The site on small ribosomal subunit protein uS17, from the Patescibacteria group, poses a mixed chemical problem. Its strands present aliphatic side chains and backbone groups available for hydrogen bonding, while arginines, lysines and a glutamate lie around them. An antibody must cover the nonpolar surface and also accommodate these charges. All structures and effects on binding described here come from computation, and none has been measured.

The target sequence is: MKQVTPQTPAAKPPHRRFSGEVVSVSGQKTVRVKVETIKMHPKYRKQYTTRKHFAVHDEKNAAQVGNVILFEECRPLSKTKRWRLIAVVK

The starting antibody Fv is: VH: QVQLVESGPEMRKPGESLKISCKTSGYRFTAFWIAWVRQLPGKGLQWMGIIYPGDSDTRYHPSVQGHVTMSTDSSLTTAYLQWSSLKASDTGIYYCARVLGSRLYPLGLGSWGQGTLVTVSS VL: DIQLTQSPDSLAVSLGERATINCKSSQSLYSERYGENRLAWYQHKSGQPPKLLFFWATYRASGVSDRFSGSGSGTDFTLTIDNLQAEDVALYYCQHTSRDGSNFGQGTKLEIK

The two are predicted to dock like this:
Amino acid sequence: MKQVTPQTPAAKPPHRRFSGEVVSVSGQKTVRVKVETIKMHPKYRKQYTTRKHFAVHDEKNAAQVGNVILFEECRPLSKTKRWRLIAVVK
Amino acid sequence: QVQLVESGPEMRKPGESLKISCKTSGYRFTAFWIAWVRQLPGKGLQWMGIIYPGDSDTRYHPSVQGHVTMSTDSSLTTAYLQWSSLKASDTGIYYCARVLGSRLYPLGLGSWGQGTLVTVSS
Amino acid sequence: DIQLTQSPDSLAVSLGERATINCKSSQSLYSERYGENRLAWYQHKSGQPPKLLFFWATYRASGVSDRFSGSGSGTDFTLTIDNLQAEDVALYYCQHTSRDGSNFGQGTKLEIK
């Protein structure tokens, strides 16, 4: 997983950016996105995968299960949503 | 599986009208721009414009502004490119494509139709 | 209006070697809003529709071999194909990505030497 520093308009702070695969879709403009990172365990010298899930706001219901999306941190849209879809890239 | 299927080859005379279609499937039609790109004989790719089916926002390249009309039918998940009066110089291949990204920032043309050959003989 | 100029217009490269295609923009393509350059690359093989290779200059599209890489920023961009294969024979285009008046470069023809 590559953390990307999104740029907002010049007067605003940068936002964290990630990409991941949509694993479920809510009819309430929310998608659940899986982000995987492959790491090498220093002690055991074996690859392992870390997985993290995000609730991402999809205002236009553009994403479907299996899509890969770019999303960024945003001001909370609800108590539990702090991420919004920037783009569907697959 | 995203799919764009264009209408078949067309032969016309100058001054005739034509409407070609781009039937889409496998994605939410109203959530992505559709682009039209042409390749005239001996030329490279030329971006003609985009249309957003969700609100019908339409942007034309200046070289085709006023000569073509783009439209959509959301119930058929189909985009259209239309000429009221063809010219011989319109002969070429016409592609439709789904624009990756979002309404505010297109990233690139990720899924393409197979192309429609339009021949306008003088 | 943004003009894109590719170089060279054509090149021939031996199998297994590196091909390099440059794209120069008349204006910066950098977007401060997103910290990315509004440039895409395409491969266009005879008898097929174009295929997206990269967006935002360096982000590889789905299904594109890791032999391909995109680089550059601002006004100067490069598409690099390592370990050239026969299947890479095609026309290659850059494009600035905009809702208004996107232009393609003139194209670069890649052949096997």
């Amino acid at each position: 997983m590559k953390q990307v520093t999104p740029q907002t308009p010049a007067a605003k702070p940068p936002h964290r950016r990630f990409s991941g695969e949509v694993v479920s879709v809510s009819g309430q403009k929310t998608v659940r996105v899986k982000v995987e990172t492959i790491k090498m365990h220093p002690k055991y010298r074996k690859q392992y995968t870390t997985r993290k899930h995000f609730a991402v706001h999809d205002e236009k219901n553009a994403a479907q299960v299996g899509n890969v999306i770019l999303f960024e941190e945003c001001r909370p849209l609800s108590k539990t949503k702090r991420w919004r879809l920037i783009a569907v890239v697959k | 599986q995203v799919q764009l299927v264009e209408s078949g080859p067309e032969m016309r005379k100058p001054g005739e009208s034509l409407k070609i279609s781009c039937k889409t499937s496998g994605y939410r039609f109203t959530a992505f721009w559709i682009a039209w790109v042409r390749q005239l004989p001996g030329k490279g790719l030329q971006w003609m414009g985009i249309i957003y089916p969700g609100d019908s926002d339409t942007r034309y390249h200046p070289s085709v502004q006023g000569h073509v009309t783009m439209s959509t039918d959301s119930s058929l998940t189909t985009a259209y490119l239309q000429w009221s009066s063809l010219k011989a110089s319109d002969t070429g291949i016409y592609y439709c494509a789904r624009v990756l990204g979002s309404r505010l920032y297109p990233l690139g043309l990720g899924s393409w139709g197979q192309g429609t050959l339009v021949t306008v003989s003088s | 209006d943004i003009q894109l100029t590719q170089s060279p217009d054509s090149l021939a490269v031996s199998l297994g070697e590196r091909a390099t295609i440059n794209c120069k923009s008349s204006q910066s393509l950098y977007s401060e809003r997103y910290g990315e350059n509004r440039l895409a690359w395409y491969q266009h093989k005879s008898g097929q529709p174009p295929k997206l290779l990269f967006f935002w200059a360096t982000y590889r599209a789905s299904g594109v071999s890791d032999r391909f890489s995109g680089s550059g920023s601002g006004t100067d961009f490069t598409l690099t194909i390592d370990n050239l294969q026969a299947e890479d024979v095609a026309l290659y285009y850059c494009q600035h990505t905009s809702r208004d008046g996107s232009n393609f470069g003139q194209g670069t023809k890649l052949e096997i030497k």

Residues are numbered sequentially along each chain, without an antibody numbering scheme. Antibody residues are marked heavy or light, and all others belong to the target.

In the starting model, CDR-H3 lies along the target segment from Ile86 to Val89, with heavy Gly101 bonded backbone to backbone with Val88. CDR-H1 rests on Asn61, Ala62 and Val88. The light chain reaches Arg17, Glu72 and Ile86 through CDR-L1, and Leu70 and Lys90 through CDR-L2. Each trial makes one substitution in the baseline, the best design up to that point.

Trial 1 changes light arginine 33 to aspartate. This CDR-L1 arginine forms a salt bridge with Glu72 but also sits near the like charge of Arg84. The modelled interaction gets weaker, and the substitution is dropped. The variant has no reliable docked position, so its contacts cannot be read. Facing Glu72 with another acid may cost more than relieving the repulsion from Arg84 gains.

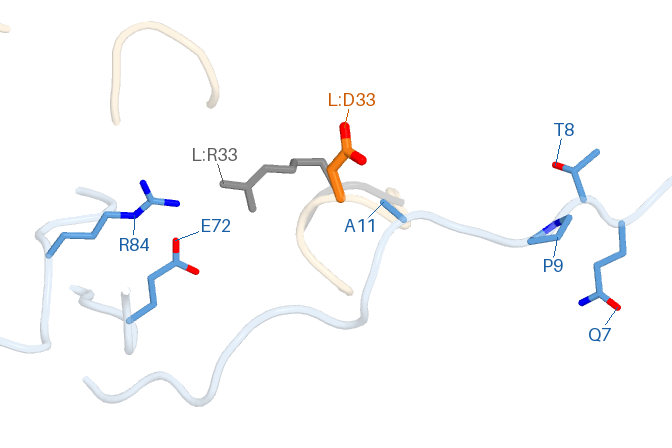
Light arginine 33 to aspartate near Glu72 and Arg84, with the old side chain gray, the new one orange and target residues blue. Throughout, dashed lines are the polar contacts of just the one model drawn; the text goes by what most predictions agree on, which may be fewer bonds.

Trial 2 converts heavy arginine 103 to glutamate, at a CDR-H3 position with no persistent target contact. The substitution is predicted to stabilize the complex and enters the baseline. Heavy Glu103 forms a salt bridge with Lys60. Reversing the charge probably helps by giving this lysine a partner where the antibody previously offered another cation.

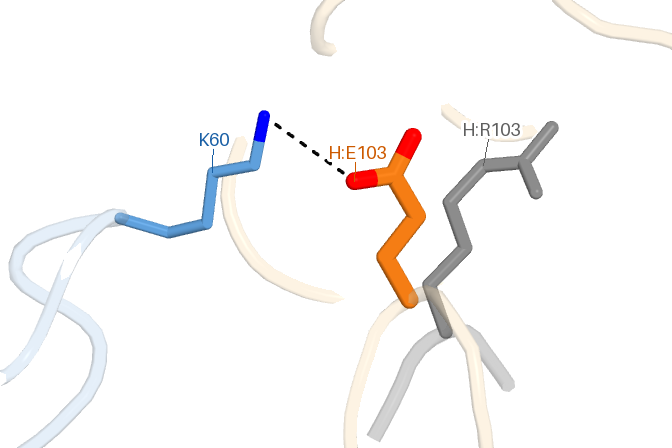
Heavy arginine 103 to glutamate, shown with Lys60.

Trial 3 takes the adjacent heavy leucine 104 to aspartate. The leucine has no lasting contact with the target. The change is computed to be unfavorable and is not kept. The aspartate finds no partner, and the antibody shifts: light Trp56 gains packing on Arg17, but light Glu36 loses it, and the hydrogen bond from heavy Ser102 to Ile86 disappears. The leucine may support the loop's shape, an indirect role that an unpaired acid would fill poorly.

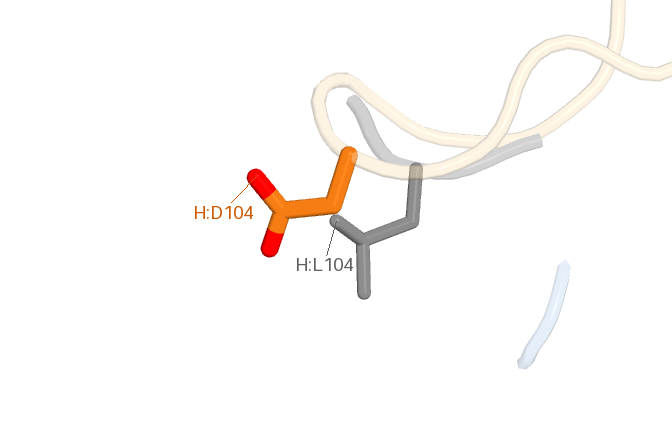
Heavy leucine 104 to aspartate, with no target residue near enough to draw.

Trial 4 exchanges light tryptophan 56 for tyrosine in CDR-L2, where the indole packs against Leu70. The variant is expected to be a much weaker binder, so tryptophan stays. The model cannot place the variant with confidence. Although tyrosine is also aromatic, its smaller ring and polar hydroxyl plausibly cover the leucine less well.

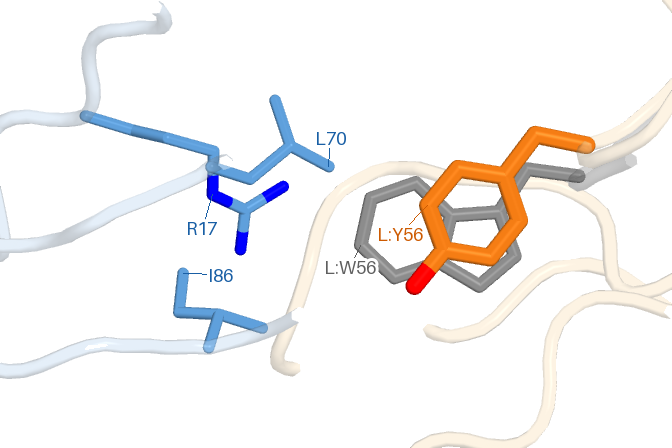
Light tryptophan 56 to tyrosine, shown with Arg17, Leu70 and Ile86.

Trial 5 shortens light glutamate 32 to aspartate. This CDR-L1 residue only grazes Pro9 and Pro14, near the target's N terminus. The modelled interaction is essentially unchanged, and the baseline stands. The aspartate makes no consistent contact, which suggests that the glancing contacts with the prolines contribute little.

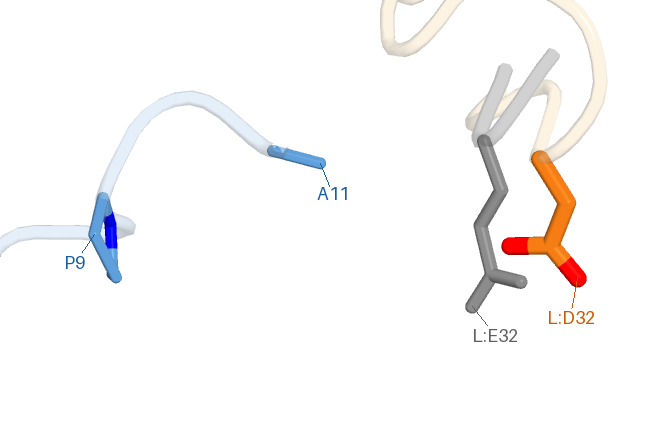
Light glutamate 32 to aspartate, shown with Pro9 and Ala11.

Trial 6 reduces heavy serine 102 to glycine. The serine, in CDR-H3, hydrogen bonds to the backbone of Ile86. Its replacement is predicted to destabilize the complex and is discarded. Glycine has no steady hold on the target. Loss of the hydrogen bond is the simplest explanation, though added loop flexibility may contribute.

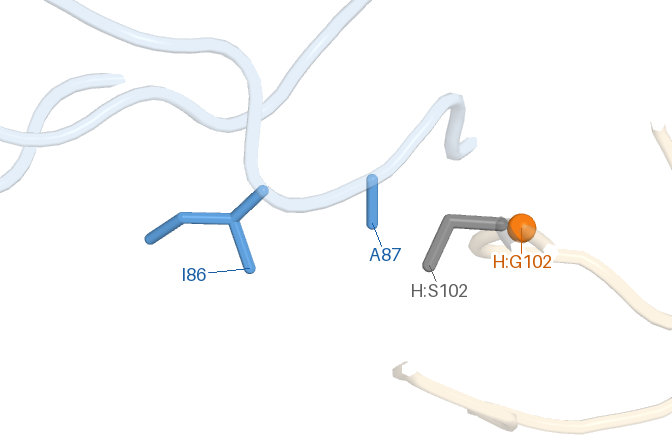
Heavy serine 102 to glycine, shown with Ile86 and Ala87.

Trial 7 changes the same heavy serine 102 to arginine, placing a long cation where the serine meets the Ile86 backbone. The modelled interaction gets weaker, and serine is retained. The arginine packs on Leu85 and Ile86 and bonds to Ile86 through its backbone, but it brings positive charge close to Arg84. The pose moves, adding contacts of heavy Ala31 with Lys60 and light Trp56 with Arg17. At the same time, heavy Gly101 loses its bond to Val88 and heavy Leu107 leaves Ala87. Together with the glycine result, this suggests a need for a small polar side chain that bonds to the strand without displacing the loop.

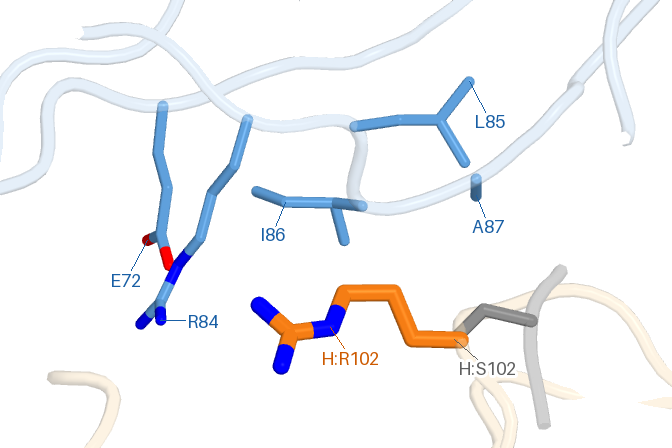
Heavy serine 102 to arginine, shown with Glu72, Arg84, Leu85, Ile86 and Ala87.

Trial 8 turns heavy glutamate 103 to serine, at the position paired with Lys60. A weaker binder is expected, and glutamate remains. No dependable pose emerges. Since both a cation and a neutral polar residue fare worse than glutamate here, the benefit probably comes from the salt bridge itself, beyond the mere removal of arginine.

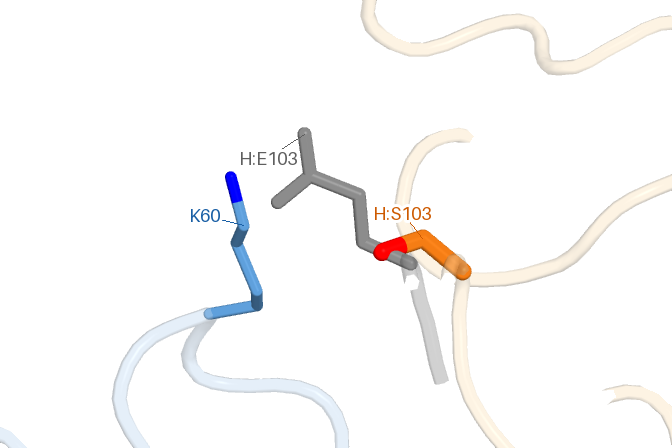
Heavy glutamate 103 to serine, shown with Lys60.

Trial 9 changes heavy alanine 31 to aspartate in CDR-H1, where the methyl group packs on Ala62. The substitution is computed to be strongly unfavorable and is set aside. The variant's placement is uncertain. A close nonpolar contact may leave too little room or water for a carboxylate, even with Lys60 nearby.

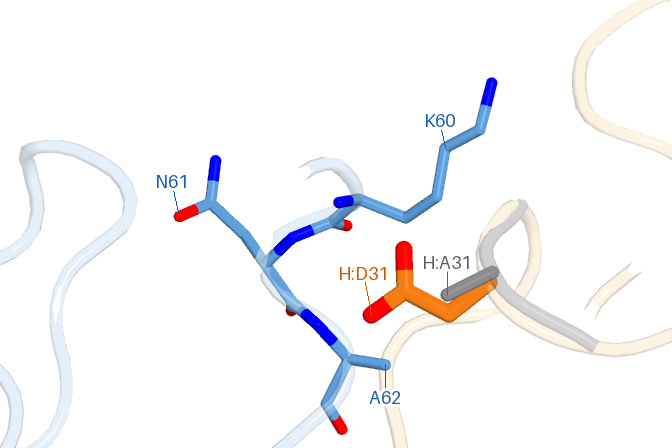
Heavy alanine 31 to aspartate, overlaid on the baseline pose with Lys60, Asn61 and Ala62.

Trial 10 enlarges light glutamate 32 to tryptophan, at the position that brushes Pro9 and Pro14. The computed effect is about neutral, and glutamate is kept. Despite its size, the indole establishes no regular contact. Tolerance of both a short acid and a large aromatic suggests that this position lies outside the working interface.

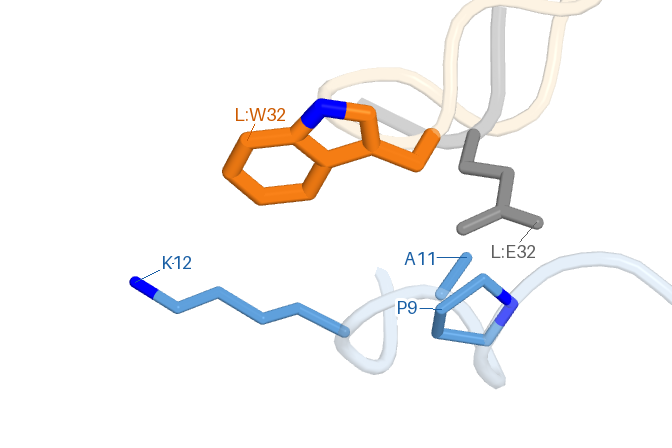
Light glutamate 32 to tryptophan, shown with Pro9, Ala11 and Lys12.

Trial 11 trims heavy arginine 28 to glycine. In the baseline, this CDR-H1 residue hydrogen bonds to the Lys60 backbone and packs on Asn61. The change is predicted to destabilize the complex and is not carried forward. The docking becomes too uncertain to assign contacts. Glycine presumably gives up the arginine's reach to this target loop and may also loosen CDR-H1.

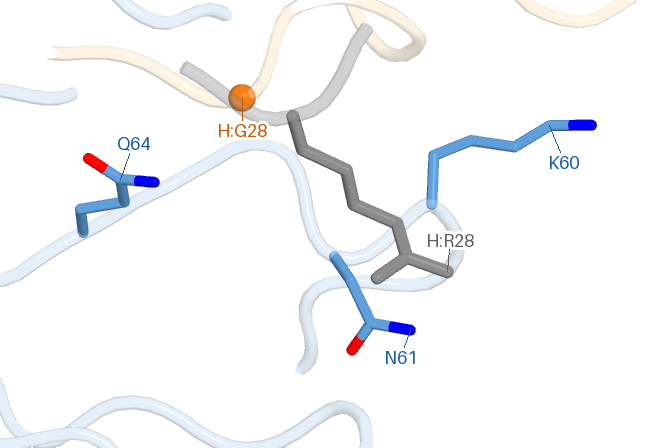
Heavy arginine 28 to glycine, shown with Lys60, Asn61 and Gln64.

Trial 12 replaces heavy phenylalanine 32 with tryptophan. The phenyl ring packs against both Ala62 and Val88, bridging a target loop and strand. The modelled interaction gets much weaker, and phenylalanine stays. The variant does not settle into a trustworthy pose. The space between these residues probably fits a phenyl ring too closely to admit an indole.

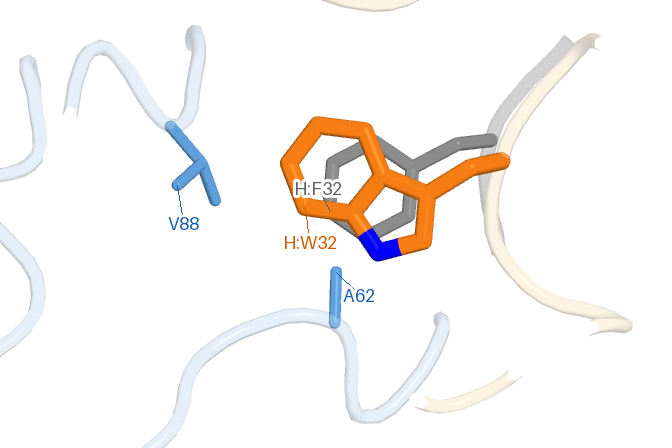
Heavy phenylalanine 32 to tryptophan, overlaid on the baseline pose with Ala62 and Val88.

Trial 13 changes light threonine 97 to valine, at a CDR-L3 position without sustained target contact. The substitution is computed to be favorable and joins heavy Glu103 in the baseline. Valine does not engage the target either, so the contacts leave the gain unexplained. Exchanging a hydroxyl for a methyl might improve packing within the antibody.

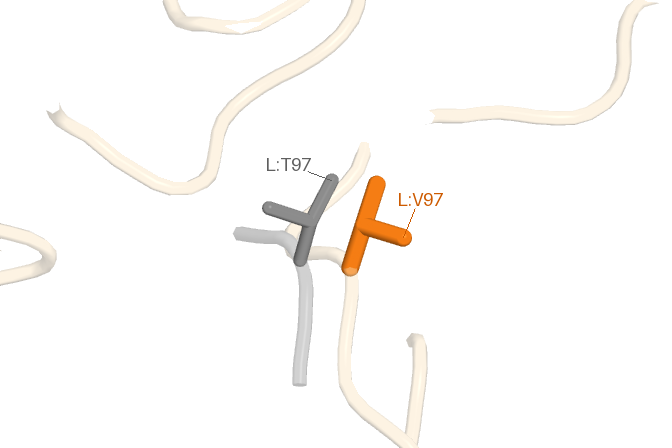
Light threonine 97 to valine, with no target residue within drawing range.

Trial 14 converts heavy tyrosine 52 to threonine in CDR-H2, where the tyrosine makes only marginal contact with Lys60. This is predicted to destabilize the complex greatly, and the baseline is unchanged. Threonine has no stable target contact, and the antibody repositions. Light Arg33 leaves both its partner Glu72 and the repelling Arg84, and light Tyr34 comes off Ile86. Heavy Tyr105 instead hydrogen bonds to Glu72, while light Trp56 packs on Ile86. Such distant effects suggest that heavy Tyr52 helps hold the binding loops in position.

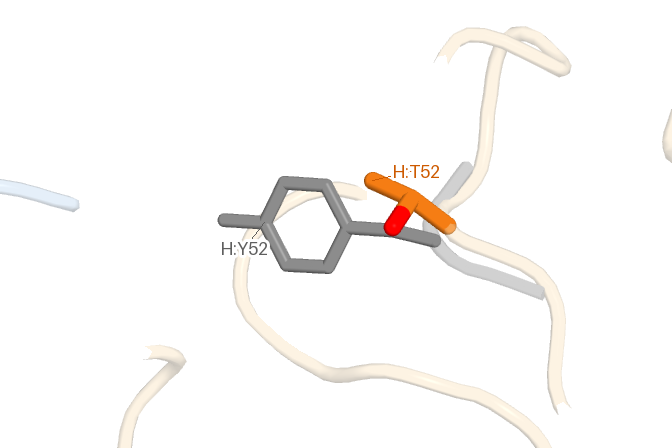
Heavy tyrosine 52 to threonine, with the earlier antibody overlaid on the new pose and no target residue close enough to draw.

Trial 15 changes light tyrosine 34 to leucine. This CDR-L1 residue packs on Ile86 and hydrogen bonds to Arg17 through its own backbone. The variant is expected to be a stronger binder and becomes the baseline. Leucine keeps the backbone bond but loses the Ile86 packing, so no new contact accounts for the gain. A smaller side chain may let the loop settle more comfortably.

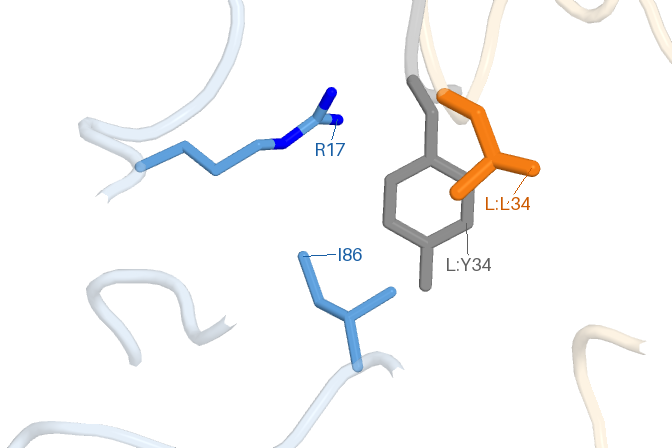
Light tyrosine 34 to leucine, with the earlier antibody overlaid on the new pose beside Arg17 and Ile86.

The best design overall carries heavy Glu103, light Val97 and light Leu34. It is expected to be a much stronger binder than the starting Fv, although its interface is modelled with only moderate confidence. Its sequence is: VH: QVQLVESGPEMRKPGESLKISCKTSGYRFTAFWIAWVRQLPGKGLQWMGIIYPGDSDTRYHPSVQGHVTMSTDSSLTTAYLQWSSLKASDTGIYYCARVLGSELYPLGLGSWGQGTLVTVSS VL: DIQLTQSPDSLAVSLGERATINCKSSQSLYSERLGENRLAWYQHKSGQPPKLLFFWATYRASGVSDRFSGSGSGTDFTLTIDNLQAEDVALYYCQHVSRDGSNFGQGTKLEIK

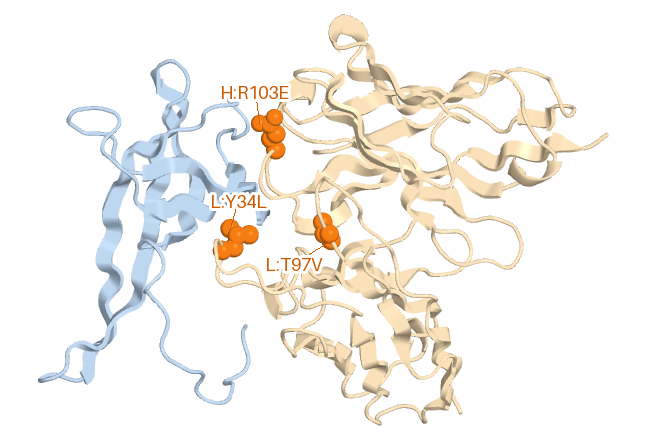
The final complex, with the target pale blue, the antibody pale orange and the substituted side chains as orange spheres.

The predictions favor a binder that follows the strand from Ile86 to Val89, with heavy Gly101 bonding to the Val88 backbone and a small polar residue, heavy Ser102, bonding to that of Ile86. Heavy Leu100, Tyr105 and Leu107 and light Phe55 cover this strand throughout from start to final design, though none is varied. Elsewhere the preferred nonpolar contacts are specific in size: alanine at heavy 31 against Ala62, phenylalanine at heavy 32 between Ala62 and Val88, and tryptophan at light 56 over Leu70.

Charges are best matched to individual partners. Glutamate at heavy 103 pairs with Lys60, light Glu36 pairs with Arg17, and arginine at light 33 pairs with Glu72 despite the nearby Arg17 and Arg84. The predictions also prefer leucine at light 34, valine at light 97, tyrosine at heavy 52 and arginine at heavy 28, although this last residue has no clear contact in the final model. Light 32 tolerates quite different side chains. They disfavor acids added without a partner, a long cation beside Arg84 at heavy 102, swaps among the packing aromatics, and the assumption that a residue with little target contact is free to change.